Client: This site on an LmrA/YxaF-like C-terminal domain protein from Streptosporangiales mixes greasy and aromatic helix surfaces with charged side chains. How does a binder cover the first while accommodating the second?

The target: MDGCPVTTTALETVGRAPDIQQAVAQAFEHWRGLVSDRLRRAGIAEDDARDLACTVINTLEGAELAAQFSRTEKPLEIAGTHLARLINSYR

The starting 66-residue minibinder: MSKKKRKKRLEEFDREMEELNKKAEGGEFFAMDYISAEGLIRYAKERRKIINKLLDEEEEEEEEED

This is the structural model for those sequences.
Amino acid sequence: MDGCPVTTTALETVGRAPDIQQAVAQAFEHWRGLVSDRLRRAGIAEDDARDLACTVINTLEGAELAAQFSRTEKPLEIAGTHLARLINSYR
Amino acid sequence: MSKKKRKKRLEEFDREMEELNKKAEGGEFFAMDYISAEGLIRYAKERRKIINKLLDEEEEEEEEED
Repeated sequence: MDGCPVTTTALETVGRAPDIQQAVAQAFEHWRGLVSDRLRRAGIAEDDARDLACTVINTLEGAELAAQFSRTEKPLEIAGTHLARLINSYR
Repeated sequence: MSKKKRKKRLEEFDREMEELNKKAEGGEFFAMDYISAEGLIRYAKERRKIINKLLDEEEEEEEEED
């Protein structure tokens, strides 16, 4: 457990059947691995790639919730822009 | 409503996620020399759609099983 909770997804799965909850959790772990691997292939150190992948996922999850609540895509646009800048600063 | 029906939906969920992740691994959303806001946003939207489909279908079935 790397201490990378996916809080928005955890809230959405509260009270769901355990196999549904586990399938969603596994999809997030797979996504985290893909992003981390891509960052490592771009030359980013393993520890940074792992932490950046967690940051990307958690930030996008929060932005998705904010976009739904405000009924606009602006939170996603802000998150995507600054996540891309953050990631590219490690190169 | 049954475990068999839920298992089929979980298999479809896994398949849809695998297809999305193959696109991401191929660079559709995250290019090796540049990560764009558009790519991050598109991936997040596609992933959310697949997750919401699964959660919405489960919720409807629970409401029918008084």

Consultant: It uses two helices and their connecting loop. The first helix runs along the target from A17 to R38, the loop reaches target L39 and I87, and the second helix crosses target F28, W31 and L60 beside several glutamates. All structures and binding changes here are computed predictions, not observations.

Client: Take the start as our working design. Binder R6 touches target A17 and I20 and pairs with D19, while binder R47 lies against target F28 and W31. Would R6L+R47G make a stronger or weaker candidate?

Consultant: Far weaker, the predictions say. No reliable pose emerges, so I can only infer that losing a salt bridge and uncovering the aromatic rings is costly.

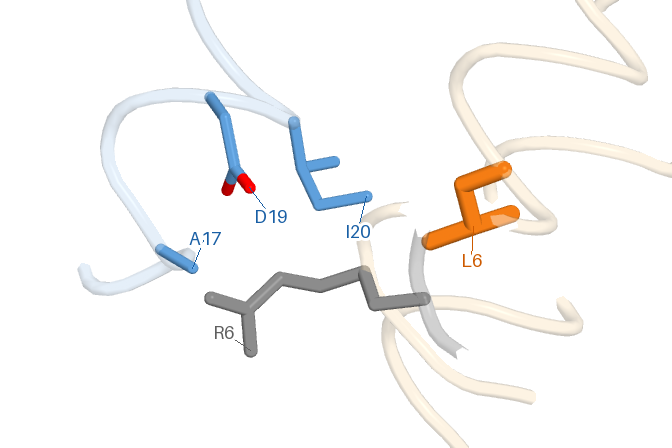
R6L, overlaid on the earlier pose, near target A17, D19 and I20, with the old side chain gray, the new one orange and target residues blue. Dashes in these pictures mark polar contacts in a single prediction; a bond that most other predictions lack is treated as absent in the text.

Client: Binder F13 covers target A23, V24 and A27, and binder E25 meets target L34 and R38. Would switching to F13V+E25W improve our hit?

Consultant: No, it is predicted to be a lateral change. The pose shifts, with V13 grazing target P5 and W25 resting against target L34, V35, R38 and V56. Packing gained may offset packing lost. We keep the start.

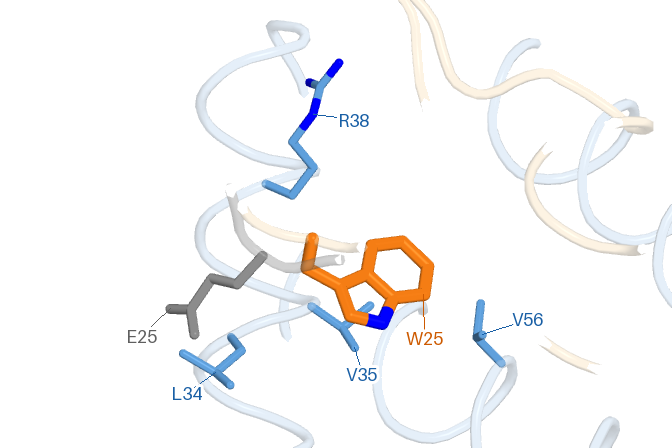
E25W beside target L34, V35, R38 and V56, with the old binder overlaid on the new pose.

Client: Binder R48 forms salt bridges with target E12, E61 and E64, and binder L54 touches target I20. Would R48I+L54T bind any differently?

Consultant: Yes, more weakly in the model, with no dependable pose. Isoleucine cannot balance those acids and threonine is less greasy than leucine, so either could contribute.

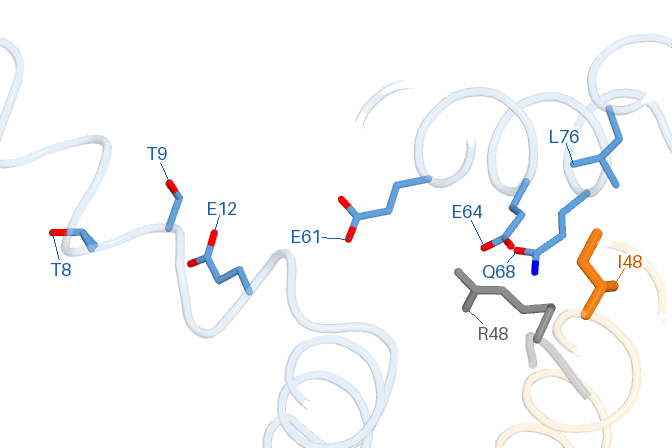
R48I with target residues including E12, E61 and E64.

Client: Binder L10 sits against target D19 and I20, and binder K45 pairs with target E73. Is L10K+K45E a stronger or weaker candidate?

Consultant: Weaker, by prediction. Its placement is uncertain, but E45 might repel target E73, and lysine may cover target I20 poorly.

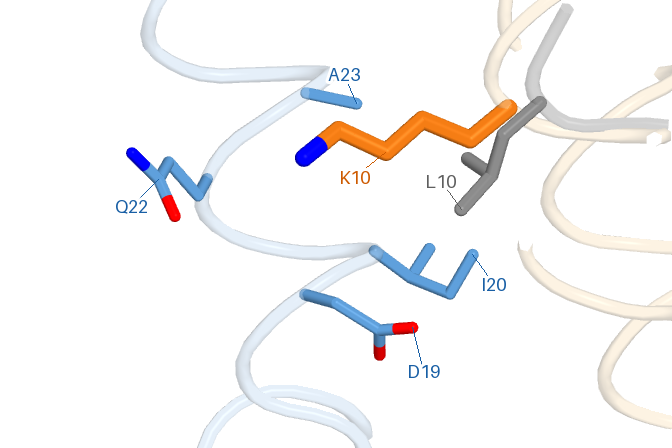
L10K near target D19, I20, Q22 and A23.

Client: Binder A37 touches target G80, and binder R47 lies on target F28 and W31. Would A37G+R47H be an improvement?

Consultant: Yes, a large predicted improvement, and it becomes the working design. H47 keeps the aromatic contacts, adds target A27 and hydrogen-bonds to its backbone. G37 only skims target G80 and A84. A compact ring with a polar edge plausibly suits this aromatic patch, though glycine may also help by making room.

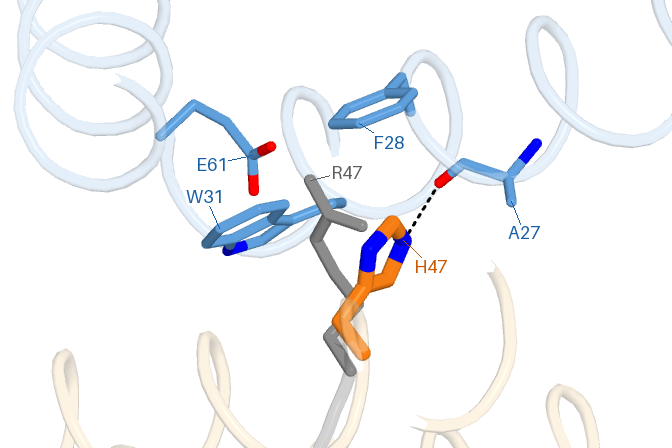
R47H among target A27, F28, W31 and E61.

Client: Binder R6 now pairs with target D19, and binder H47 contacts target A27, F28 and W31. Would R6K+H47R change binding?

Consultant: Yes, it is expected to bind far more weakly. K6 keeps the salt bridge. R47 touches both rings and pairs with target E61 and E64, but loses target A27. Since G37 is still present, this points toward histidine mattering, without isolating it.

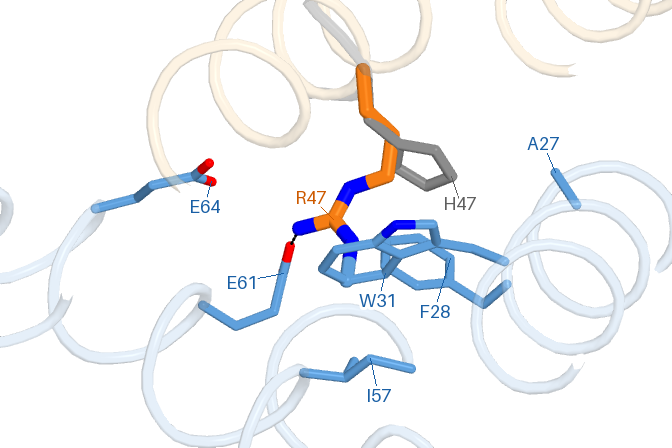
H47R with target A27, F28, W31, E61 and E64.

Client: What about L10K+H47R, replacing the leucine on target D19 and I20 and the histidine bonded to target A27? Stronger or weaker?

Consultant: Much weaker, as modelled. K10 touches target D19 and A23 but leaves I20. R47 pairs with target E61 and again lacks the backbone bond, suggesting that extra charge pairing does not replace a close fit.

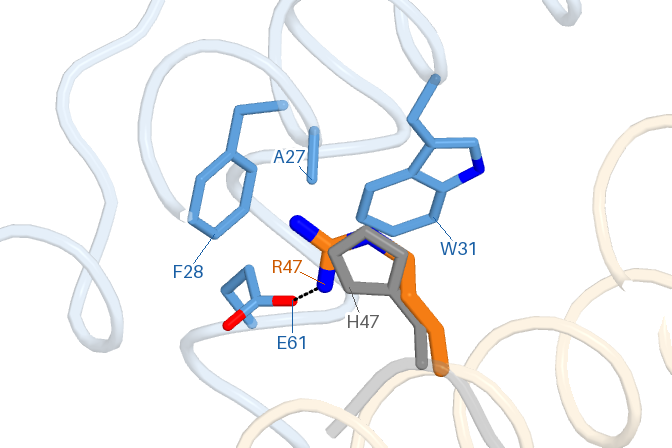
H47R beside target A27, F28, W31 and E61.

Client: Binder M32, in the loop, grazes target R38 and R41, while H47 occupies the target's aromatic patch. Would M32E+H47K improve on the working design?

Consultant: No, the prediction is a major setback. E32 remains as peripheral as methionine. K47 touches the rings and pairs with target E61 and E64 but misses A27. Lysine thus resembles arginine here, making position 47 the likelier cause.

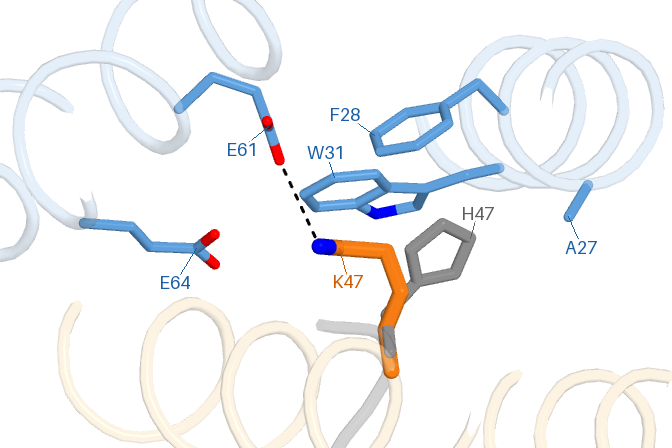
H47K among target A27, F28, W31, E61 and E64.

Client: Also in the loop, binder D33 brushes target R91, and binder I35 rests on target R38 and L39. Would D33I+I35M bind differently?

Consultant: Yes, more strongly by prediction, so both substitutions carry forward. I33 lies against target R38, L39 and I87, M35 just reaches target A84, and binder F30 gains target L34 and V35. Trading an acid for a hydrophobic side chain probably seats the loop better, though the two effects cannot be separated.

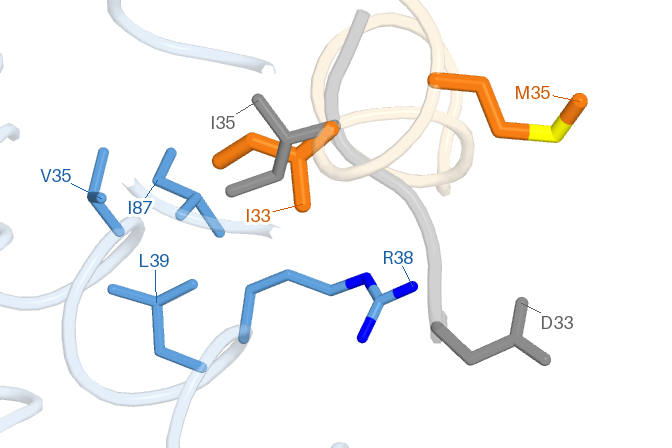
D33I+I35M near target V35, R38, L39 and I87, with the old binder overlaid on the new pose.

Client: Binder A31 hydrogen-bonds through its backbone to target R38, and binder I51 touches target V24 and F28. Is A31E+I51V stronger or weaker?

Consultant: Stronger, the model suggests, and it is the new working design. E31 keeps the backbone bond, V51 retains only target V24, and binder F13 gains that same valine. An acid near target R38 could be favorable, but the contacts do not clearly explain the gain.

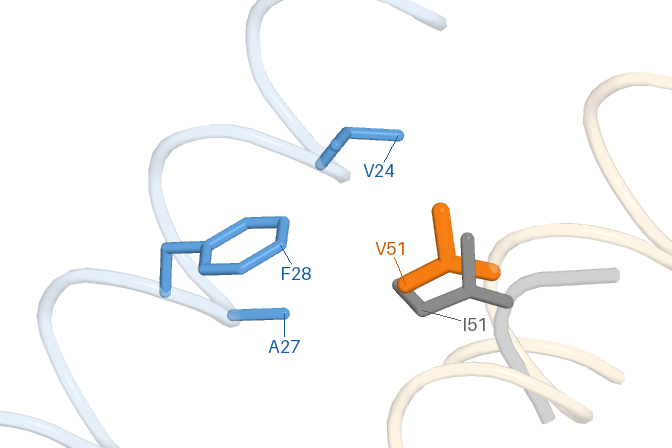
I51V beside target V24, A27 and F28.

Client: Binder R6 pairs with target D19 and touches I20, while binder I33 covers target L39 and I87. Would moving to R6K+I33G help?

Consultant: No, it is a large computed setback. K6 preserves those contacts, but G33 merely brushes target R91, and binder F30 loses target L34 and V35. Glycine likely removes a hydrophobic anchor and loosens the loop, although K6 may share the blame.

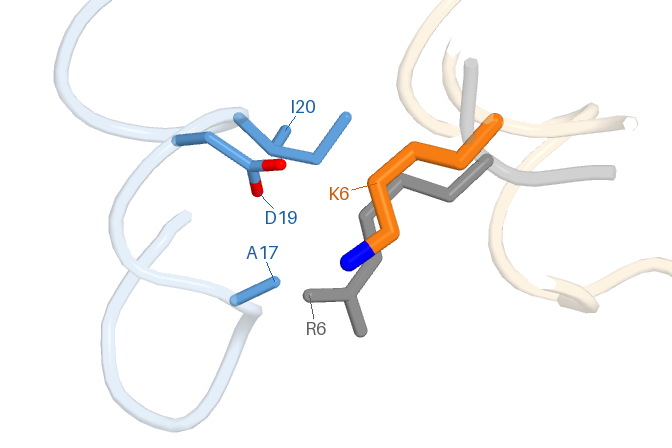
R6K near target A17, D19 and I20.

Client: Binder D14 has no lasting target contact, and binder A44 sits against target W31 and L60. Would D14K+A44H alter binding?

Consultant: Yes, predicted binding is far weaker. K14 still has no steady partner. H44 keeps target L60 and hydrogen-bonds to E61 and E64, but leaves W31, and some packing elsewhere disappears. The larger ring may disturb how the helix sits.

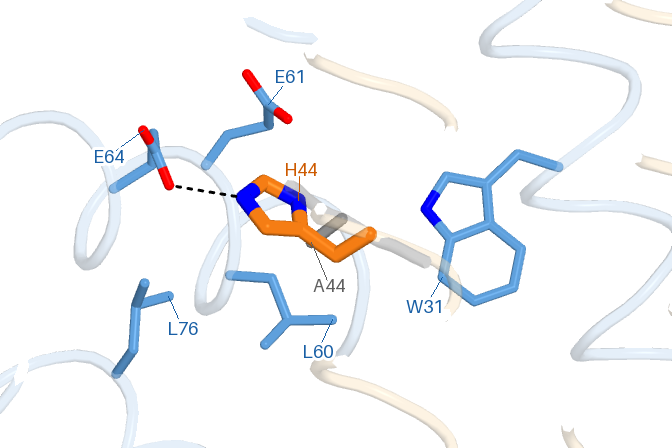
A44H among target W31, L60, E61, E64 and L76.

Client: Binder R6 and K45 form salt bridges with target D19 and E73, respectively. Would R6A+K45Y be stronger or weaker?

Consultant: Far weaker, according to the model, and no trustworthy pose results. Neither replacement is positive, so lost charge pairing is a reasonable guess.

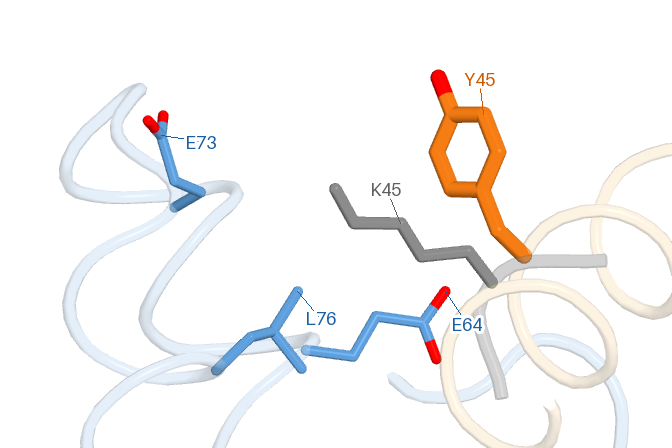
K45Y near target E64, E73 and L76.

Client: Binder Y34 spreads across target A42, I44, I87, N88 and R91, and binder H47 meets target A27, F28 and W31. Would Y34E+H47L improve our hit?

Consultant: No, a setback is predicted. E34 exchanges that broad packing for a salt bridge with target R38. L47 keeps the rings, but its side chain cannot hydrogen-bond to target A27. Either loss could matter.

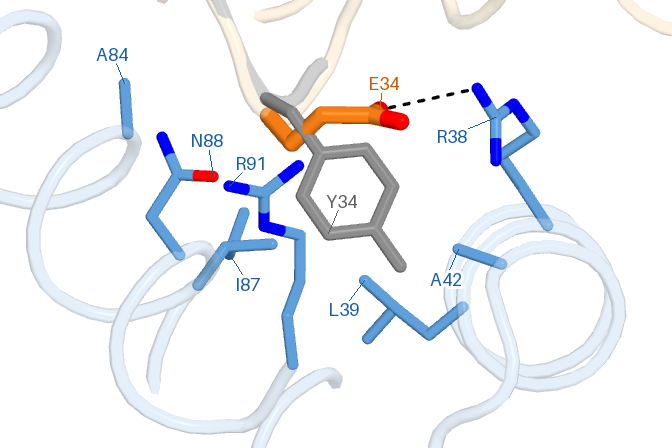
Y34E with target R38, A42, I87, N88 and R91.

Client: Binder R6 pairs with target D19, and binder L40 touches target V56. Would R6E+L40M bind any differently?

Consultant: Yes, far more weakly in the prediction. E6 puts negative charge beside target D19, M40 contacts target L60 instead, and the binder loop loses backbone bonds to target R38. Repulsion is a plausible cause, perhaps compounded by altered packing.

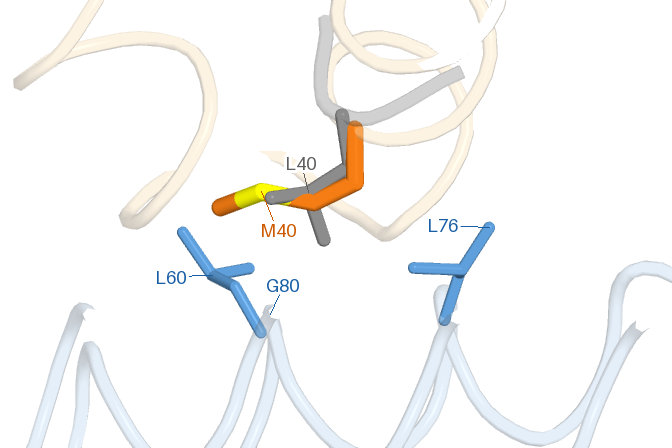
L40M near target L60, L76 and G80, with the old binder overlaid on the new pose.

Client: K45Y+H47V replaces the partner of target E73 and the ring against target A27, F28 and W31. Stronger or weaker?

Consultant: Much weaker, as computed. Y45 only grazes target E64, and V47 reaches just target F28. Valine seems too short to span the patch, and the missing salt bridge probably adds to the cost.

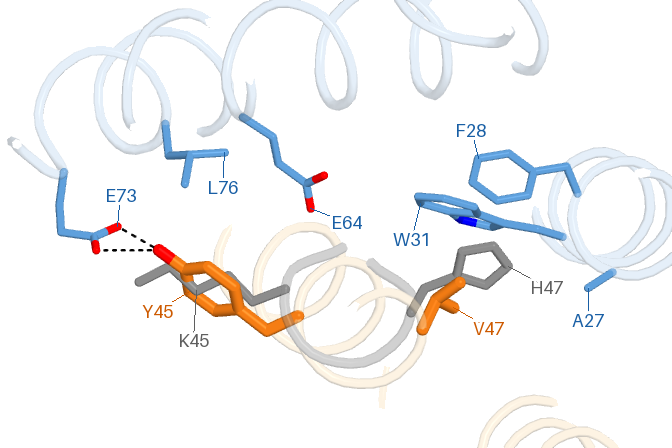
K45Y+H47V with target A27, F28, W31, E64, E73 and L76.

Client: Binder A44 touches target W31 and L60, while binder R48 pairs with target E61 and leans on E64. Would A44I+R48I improve the working design?

Consultant: No, the model gives a large setback. Binder I44 keeps alanine's partners, while I48 touches target E64 without any salt bridge. A greasy group among acids is likely unfavorable, consistent with the earlier R48I design, though added bulk at 44 may also hurt.

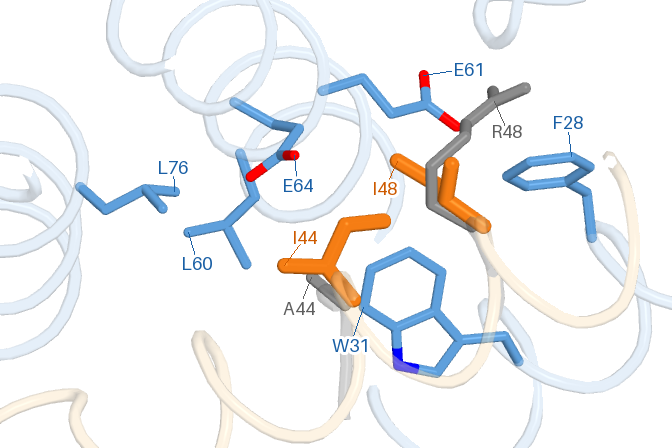
A44I+R48I with target residues including W31, L60, E61 and E64.

Client: Which design comes out best overall?

Consultant: The one carrying A31E+D33I+I35M+A37G+R47H+I51V. It is predicted to bind far better than the start, with a confidently modelled interface.

Its sequence: MSKKKRKKRLEEFDREMEELNKKAEGGEFFEMIYMSGEGLIRYAKEHRKIVNKLLDEEEEEEEEED

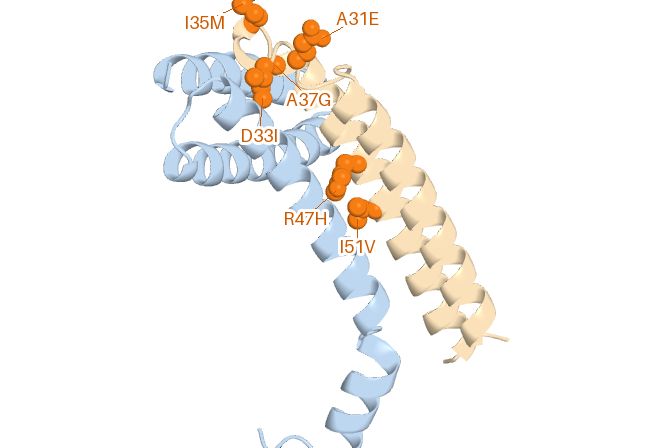
The final complex, with the target pale blue, the binder pale orange and side chains that differ from the start as orange spheres.

Client: So what does this target want from a binder?

Consultant: The substitutions come in pairs, so preferences at single positions are inferences. The predictions most consistently favor histidine at binder position 47, covering target F28 and W31 while bonding to the backbone of A27. In the binder loop, they favor hydrophobic I33 against target L39 and I87, alongside aromatic F30 and Y34. Binder L10, F13 and V51 supply greasy cover along target I20 to A27, although F13 can be traded when W25 comes with it.

Around that core, they favor positive binder residues at 6, 45 and 48, facing target D19, E73 and E61 respectively, and a small side chain at 44. They argue against putting acids opposite those acids, stripping position 33 to glycine, or giving up close packing merely to add salt bridges or hydrogen bonds.